# Side-chain swaps in a minibinder against a head-tail adaptor protein

Target, a head-tail adaptor protein from Alphaproteobacteria: MQPGDLNEVITFQRLTTTDNGGGGQVETWTDIVPVSWARVLPKSGSEQMRAMQVGTSLMFDIDLYTRRDVDEADRIVRANGDVLRIRSAMPVTNAPFMMILAEKVTP

Starting minibinder, 74 residues: SIIDALEEVFGPVAHRDGNYYMFYIEDNLILQLKLEKEKASIYFIYENDVHTFIMPRKDLTKEVVLEVMEEVLQ

The two are predicted to dock like this:
């Protein structure tokens, strides 16, 4: 994978909890800065068939430069507004990139 | 412009989206700049850690960026 393949801006978000002043808690998804340029590719038809057999929705392979301030509890917002749940995130051995497996969140 | 000055030092802008600019300085050192009307945000990604520096836009210069970089590399 070449740096030029990273052609889509994605935003990581972290679930944060704030006090609403009335004794309750409000959970909001807060952007993690900075943004990342990533390659976002849908899994192939055969890979999507296997994912659907275990009850998951549309799956994506996402490549970006490694950053240590995000993890699998965070979510991704694509440039088109789609929200993706992170299923796994692992650095590529001996390379400055990480690979994320993500699942589109559907209502 | 600040972007022109930085390109002389770091090479061409690798990615731009709106008011975001990204430079690949080394394999383990990336600079992202977010330039807003009154605020500038400097993000250095060094050895996979994100280092954030925020200042008024009017204070952003090439020399400031280089000073911030030296702090990150220490």
């Amino acid at each position: 994978m070449q740096p030029g393949d990273l052609n889509e801006v994605i935003t990581f978000q972290r679930l944060t909890t704030t006090d609403n002043g009335g004794g309750g808690q409000v959970e909001t998804w807060t952007d993690i800065v900075p943004v990342s340029w990533a390659r976002v590719l849908p899994k192939s038809g055969s890979e999507q068939m296997r994912a659907m057999q275990v009850g998951t929705s549309l799956m994506f392979d996402i490549d970006l430069y490694t950053r240590r301030d995000v993890d699998e509890a965070d979510r991704i917002v694509r440039a088109n507004g789609d929200v993706l749940r992170i299923r796994s995130a692992m650095p590529v051995t001996n390379a400055p990139f990480m690979m994320i497996l993500a699942e589109k969140v559907t209502p | 412009s600040i972007i022109d000055a930085l390109e002389e030092v770091f090479g061409p802008v690798a990615h731009r989206d709106g008011n975001y600019y990204m430079f690949y300085i080394e394999d383990n050192l990336i600079l992202q700049l977010k330039l807003e009307k009154e605020k500038a945000s400097i993000y250095f990604i060094y050895e996979n850690d994100v280092h954030t520096f925020i200042m008024p836009r009017k204070d952003l210069t090439k020399e400031v960026v280089l000073e911030v970089m030296e702090e990150v590399l220490q």

The site on the target comprised the strand residues Val9, Trp37 and Tyr65, the helical Pro3, and loop residues including Leu6, Val33 to Val35, Thr66 to Asp69, and Pro96. The binder faced it mainly with its β-strands. All structures and binding effects described here came from computation rather than measurement. Each mutant was compared with the parent, meaning the best design up to that point.

## H15V

Introducing H15V greatly impaired predicted binding. In the parent, His15 on the binder's first strand rested against the target's Leu6 and Trp37, whereas the mutant could not be placed reliably on the target. The short, branched valine probably could not fill the space occupied by the histidine ring.

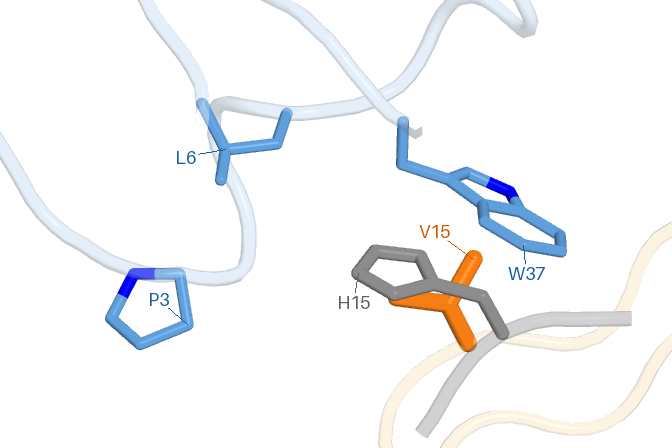
H15V near target Pro3, Leu6 and Trp37, with the old side chain in gray, the new one in orange and target residues in blue. These views use one predicted model apiece and draw its polar contacts as dashes; the text counts only contacts that most of the models share.

## E47F

E47F, in a binder loop, was predicted to disfavor binding. Glu47 had only grazed the target's Arg68, yet the phenylalanine mutant had no well-defined bound arrangement. So marginal a contact did not explain the loss.

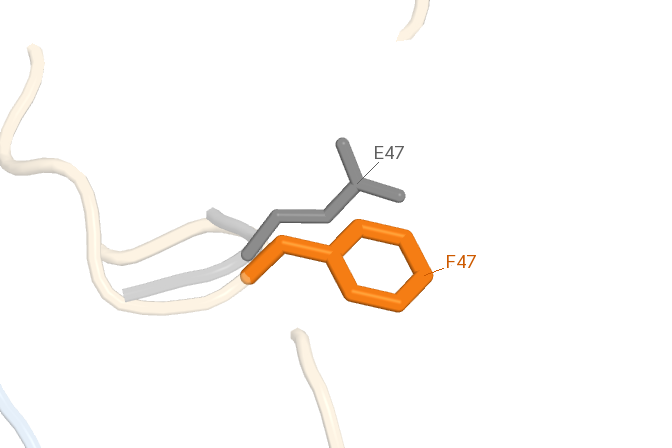
The E47F swap, with no target residue near enough to be drawn.

## Q32T

The Q32T mutant was computed to be a worse binder. Gln32, on the third strand, had lain against target Pro34 and Trp37 and hydrogen-bonded to the backbone of Val35. The mutant's placement was uncertain. Threonine is also polar, but was probably too short to reach that backbone.

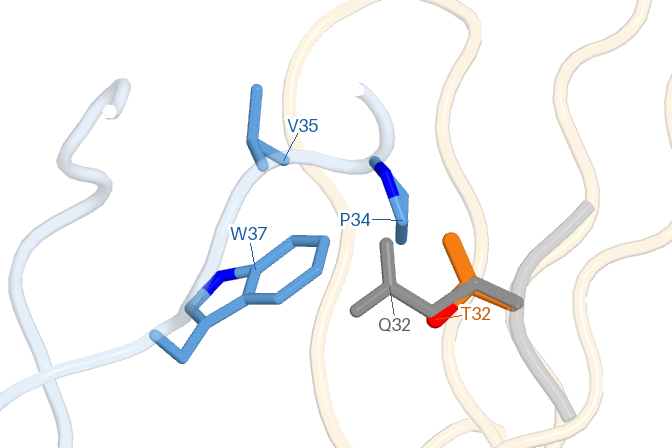
Q32T with target Pro34, Val35 and Trp37.

## V50L

In models of the complex, the V50L mutant bound far less favorably than the parent. Val50, on the fifth strand, had fitted against target Pro34 and Asp69, and no dependable complex emerged with leucine. Because both side chains are hydrophobic, the loss suggested a constraint on size or shape.

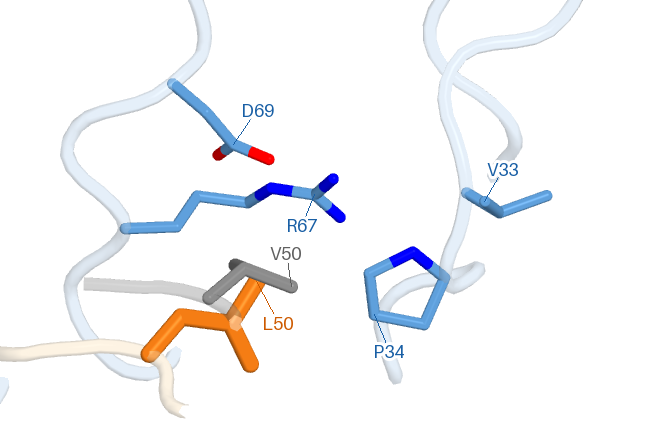
V50L with target Val33, Pro34, Arg67 and Asp69.

## D49E

With D49E introduced, the prediction was weaker binding. Asp49, on the fifth strand, had formed a salt bridge with target Arg68, and the mutant's binding mode was unresolved. Glutamate keeps the charge but adds a methylene group, so the pairing apparently depended on where the carboxylate sat.

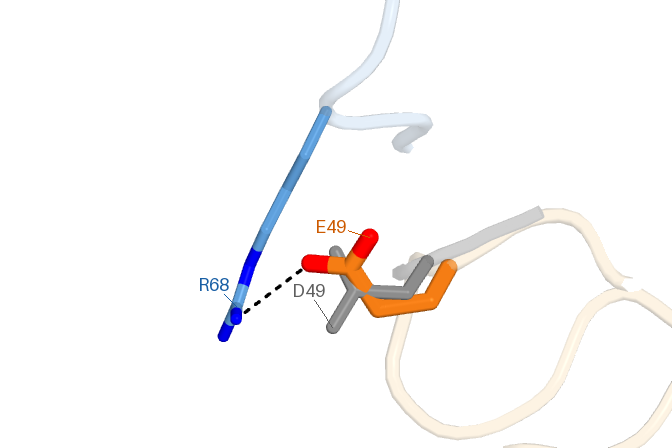
D49E beside target Arg68.

## D17L

D17L, on the first strand, had a neutral influence on predicted binding and was not kept. Leucine touched target Val9 as aspartate had, and the binder's Met22 gained a contact with target Tyr65. A more hydrophobic partner for Val9 thus brought no evident benefit.

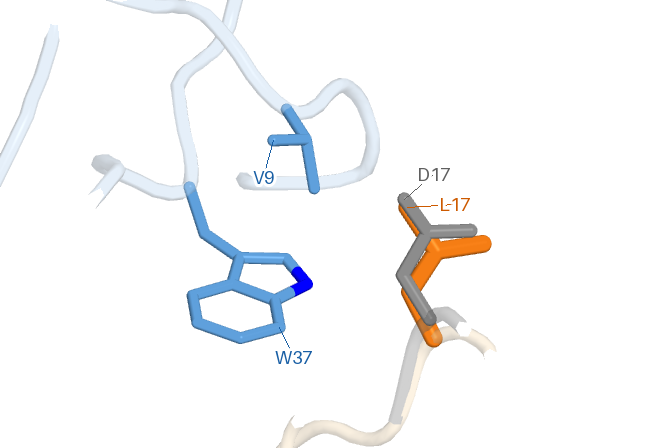
D17L with target Val9 and Trp37.

## V50K

V50K gave what was expected to be a much worse binder. Valine's fit against target Pro34 and Asp69 gave way to an uncertain placement, although lysine could in principle have paired with that aspartate. Together with V50L, this suggested that the position needed a compact, β-branched residue, a shape that also suits strands.

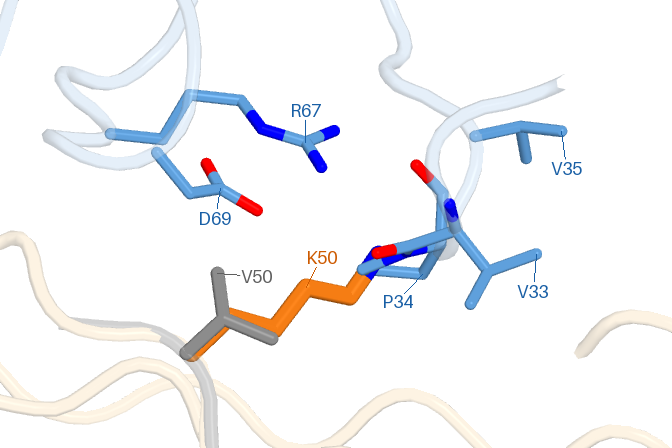
The V50K mutant laid onto the parent's pose, with target Val33, Pro34, Val35, Arg67 and Asp69.

## Y24E

The modelled Y24E mutant bound far more favorably than the parent and became the new parent. Tyr24, on the second strand, had leaned on target Pro3 and Tyr65. Glutamate gave up Pro3 but stayed against Tyr65 and formed a hydrogen bond to it, while the binder's Met22 also reached Tyr65. That Met22 contact had appeared in D17L without benefit, so the likelier cause was the pairing of a carboxylate with the tyrosine hydroxyl, perhaps helped by the removal of a bulky ring.

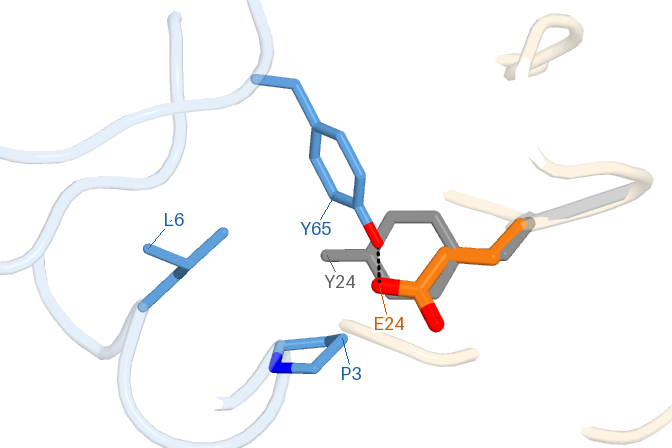
Y24E with target Pro3, Leu6 and Tyr65.

## I30V

Adding I30V to the new parent impaired predicted binding. Both isoleucine and valine at this third-strand position touched target Tyr65. Valine is one carbon smaller and may have covered the aromatic ring less fully.

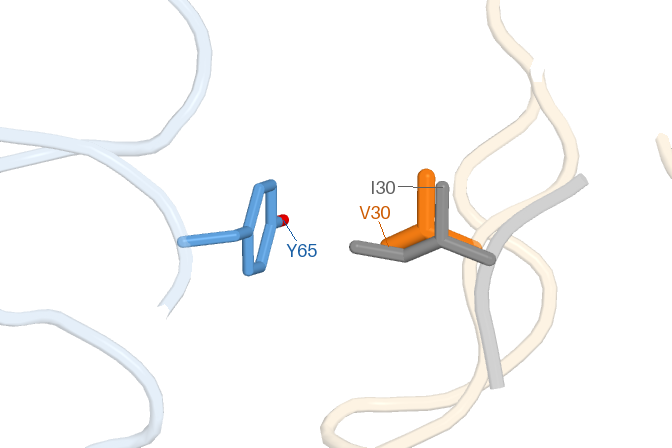
I30V beside target Tyr65.

## R16K

R16K, on the first strand, neither favored nor disfavored computed binding, and Arg16 was retained. Arginine and lysine each only brushed target Trp37, consistent with a peripheral side chain for which one long, positive residue could replace another.

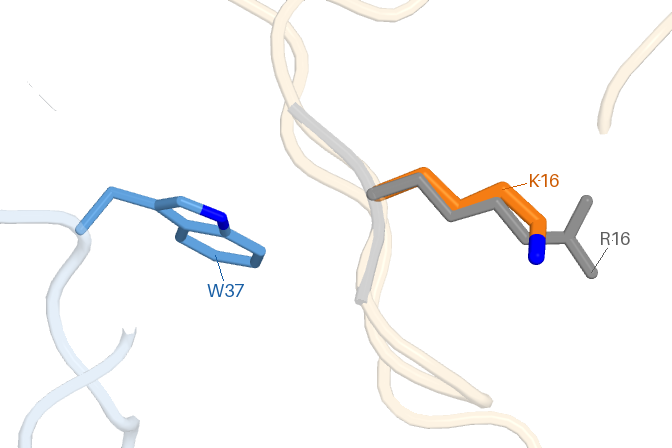
R16K beside target Trp37.

## H15F

H15F yielded a binder predicted to be weaker. In the current parent, His15 hydrogen-bonded to the backbone of target Leu6 as well as lying against Leu6 and Trp37. Phenylalanine preserved the packing but lacked the ring nitrogens needed for that bond. Given the larger loss with valine in the earlier parent, both the ring and its polarity appeared to matter.

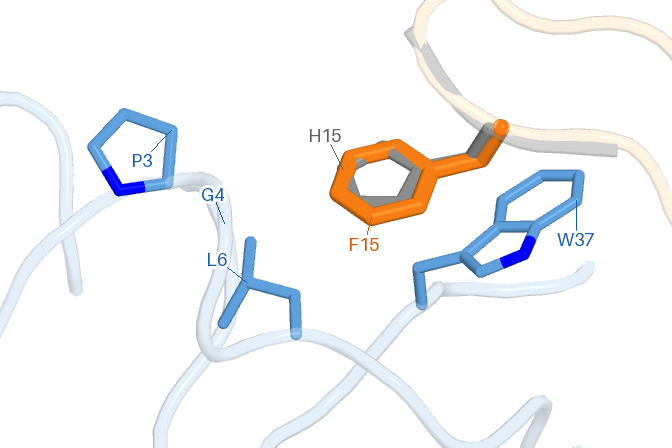
H15F with target Pro3, Gly4, Leu6 and Trp37.

## R16P

In the computed complex, the R16P mutant bound much less favorably than the parent. Arg16 had made only glancing contact with target Trp37, but the proline mutant had no convincing placement. Proline lacks an amide hydrogen and restricts the backbone, so it probably distorted the strand carrying His15, which lysine would have left intact.

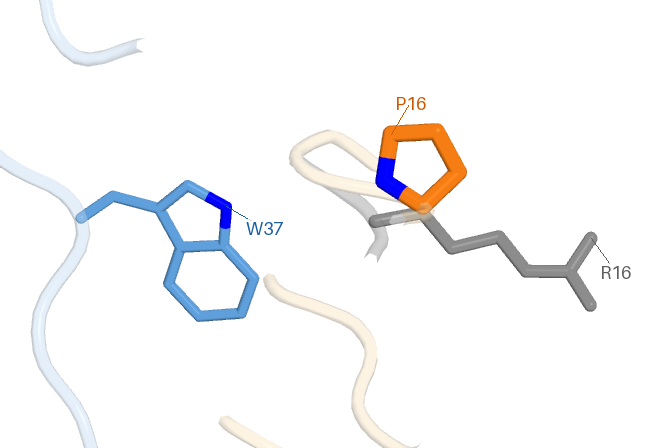
The R16P mutant laid onto the parent's pose, with target Trp37.

## I30W

When I30W was introduced, predicted binding fell sharply. Tryptophan kept isoleucine's contact with target Tyr65 and extended to Pro96, so lost contacts did not account for the result. The large indole may have crowded the interface. With valine also unfavorable, isoleucine seemed the best size match among those tried.

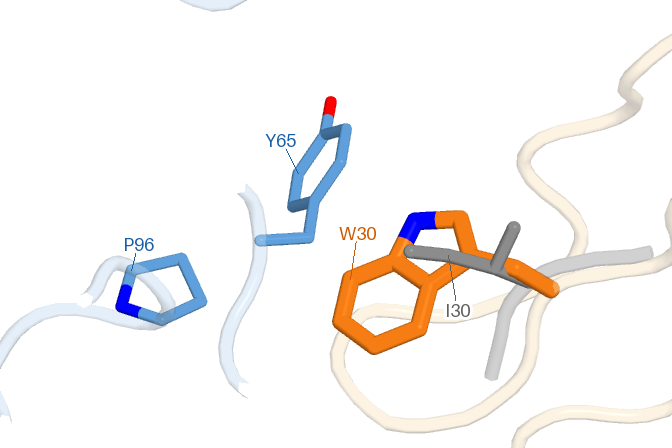
I30W with target Tyr65 and Pro96.

## N48G

N48G, in the loop before the fifth strand, favored predicted binding and was carried forward with Y24E. Asn48 had rested on target Thr66 and Arg68 and made a backbone-to-backbone hydrogen bond with Arg68. Glycine lost the packing but kept the bond. It can adopt backbone angles that are costly for other residues, and may have let the loop hold this bond with less strain.

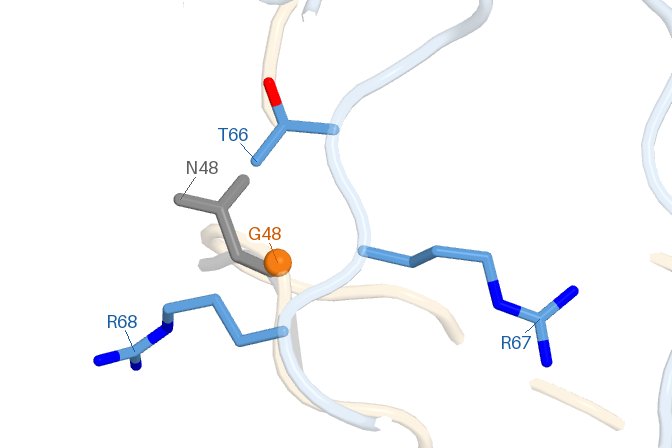
N48G with target Thr66, Arg67 and Arg68.

## E47W

E47W was computed to be a neutral change and was not adopted. In this parent, Glu47 hydrogen-bonded through its backbone to target Arg68, and tryptophan did the same. The earlier aromatic swap, E47F, had been unfavorable, but in a different parent, and the contacts left the difference unexplained.

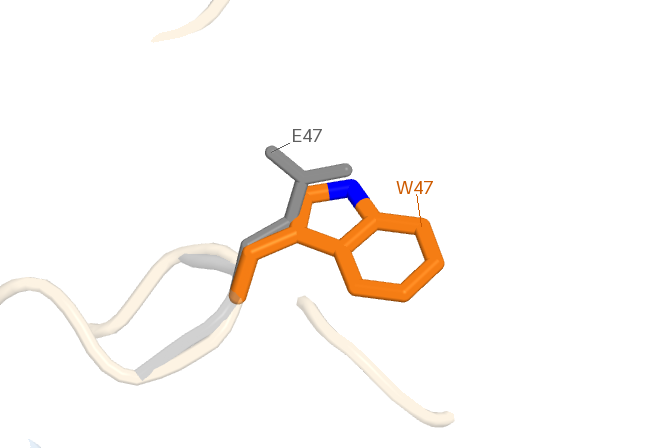
The E47W swap, with no target residue near enough to be drawn.

## M22I

In the modelled complex, the M22I mutant bound far less favorably than the parent. Met22, on the second strand, had spanned target Trp37 and Tyr65, whereas isoleucine reached only Trp37. The binder's Tyr20 and Gln32 also lost contact with Trp37, although its Asp17 gained it. Replacing a long, flexible chain with a branched one apparently disturbed the packing around the tryptophan.

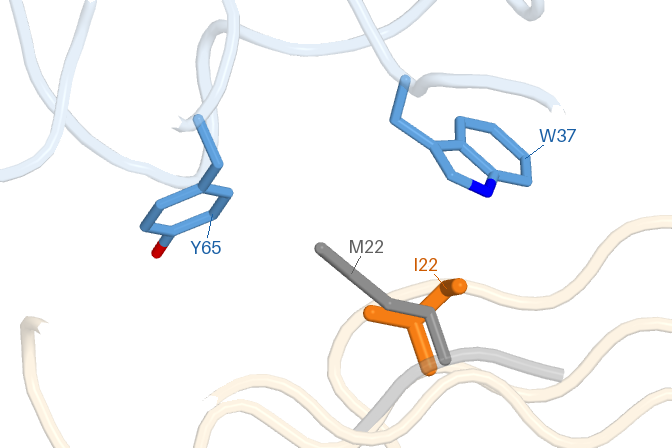
M22I with target Trp37 and Tyr65.

## E47D

Introducing E47D left predicted binding essentially unchanged, and Glu47 stayed. The backbone hydrogen bond to target Arg68 persisted, as it had with tryptophan. In this parent, the side chain seemed to matter little.

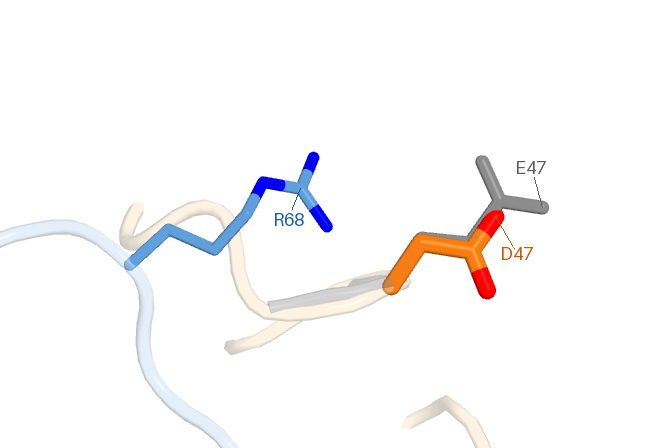
E47D beside target Arg68.

## D27A

D27A, in a binder loop, had no appreciable influence on computed binding, and the parent was retained. Alanine met target Pro96 just as aspartate had, suggesting that this contact did not require the carboxylate.

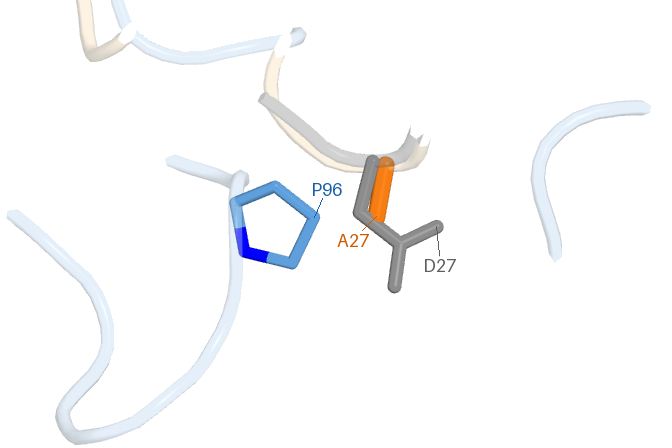
D27A beside target Pro96.

## The best design and the target's preferences

The best design carried Y24E and N48G and was predicted to bind far better than the starting minibinder, with a confidently modelled interface.

Its sequence was: SIIDALEEVFGPVAHRDGNYYMFEIEDNLILQLKLEKEKASIYFIYEGDVHTFIMPRKDLTKEVVLEVMEEVLQ

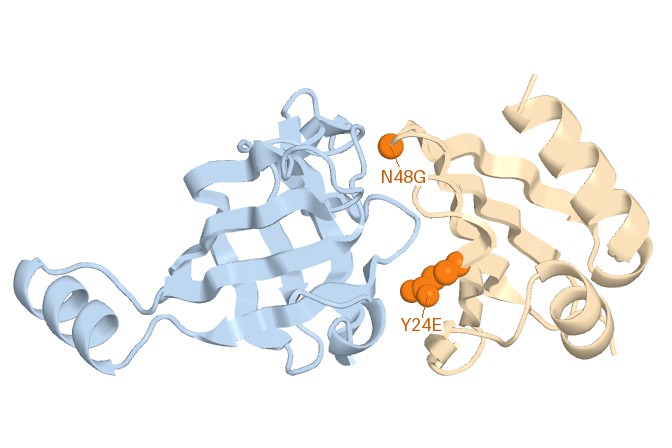
The whole final complex, with the target in pale blue, the binder in pale orange and the swapped positions, Y24E and N48G, as orange spheres.

The predictions favored a binder whose strands fitted closely around the target's Trp37 and Tyr65. On the binder, this meant a flexible methionine at 22 to span both rings, a glutamate at 24 to hydrogen-bond with Tyr65, and a medium-sized hydrophobic isoleucine at 30. His15 and Gln32 combined packing with hydrogen bonds to the target backbone. Binder Tyr20 and Tyr43 added aromatic contacts but were not varied.

Along the target's Arg68 and Asp69, the models preferred glycine at binder position 48, a short acidic side chain at 49 and a compact valine at 50. Positions 17 and 27 tolerated the swaps tried, as did 47 once Glu24 and Gly48 were present. The predictions argued against proline at 16, valine or phenylalanine at 15, β-branched replacements at 22 and 32, a smaller or much larger residue at 30, and longer side chains at 49 and 50.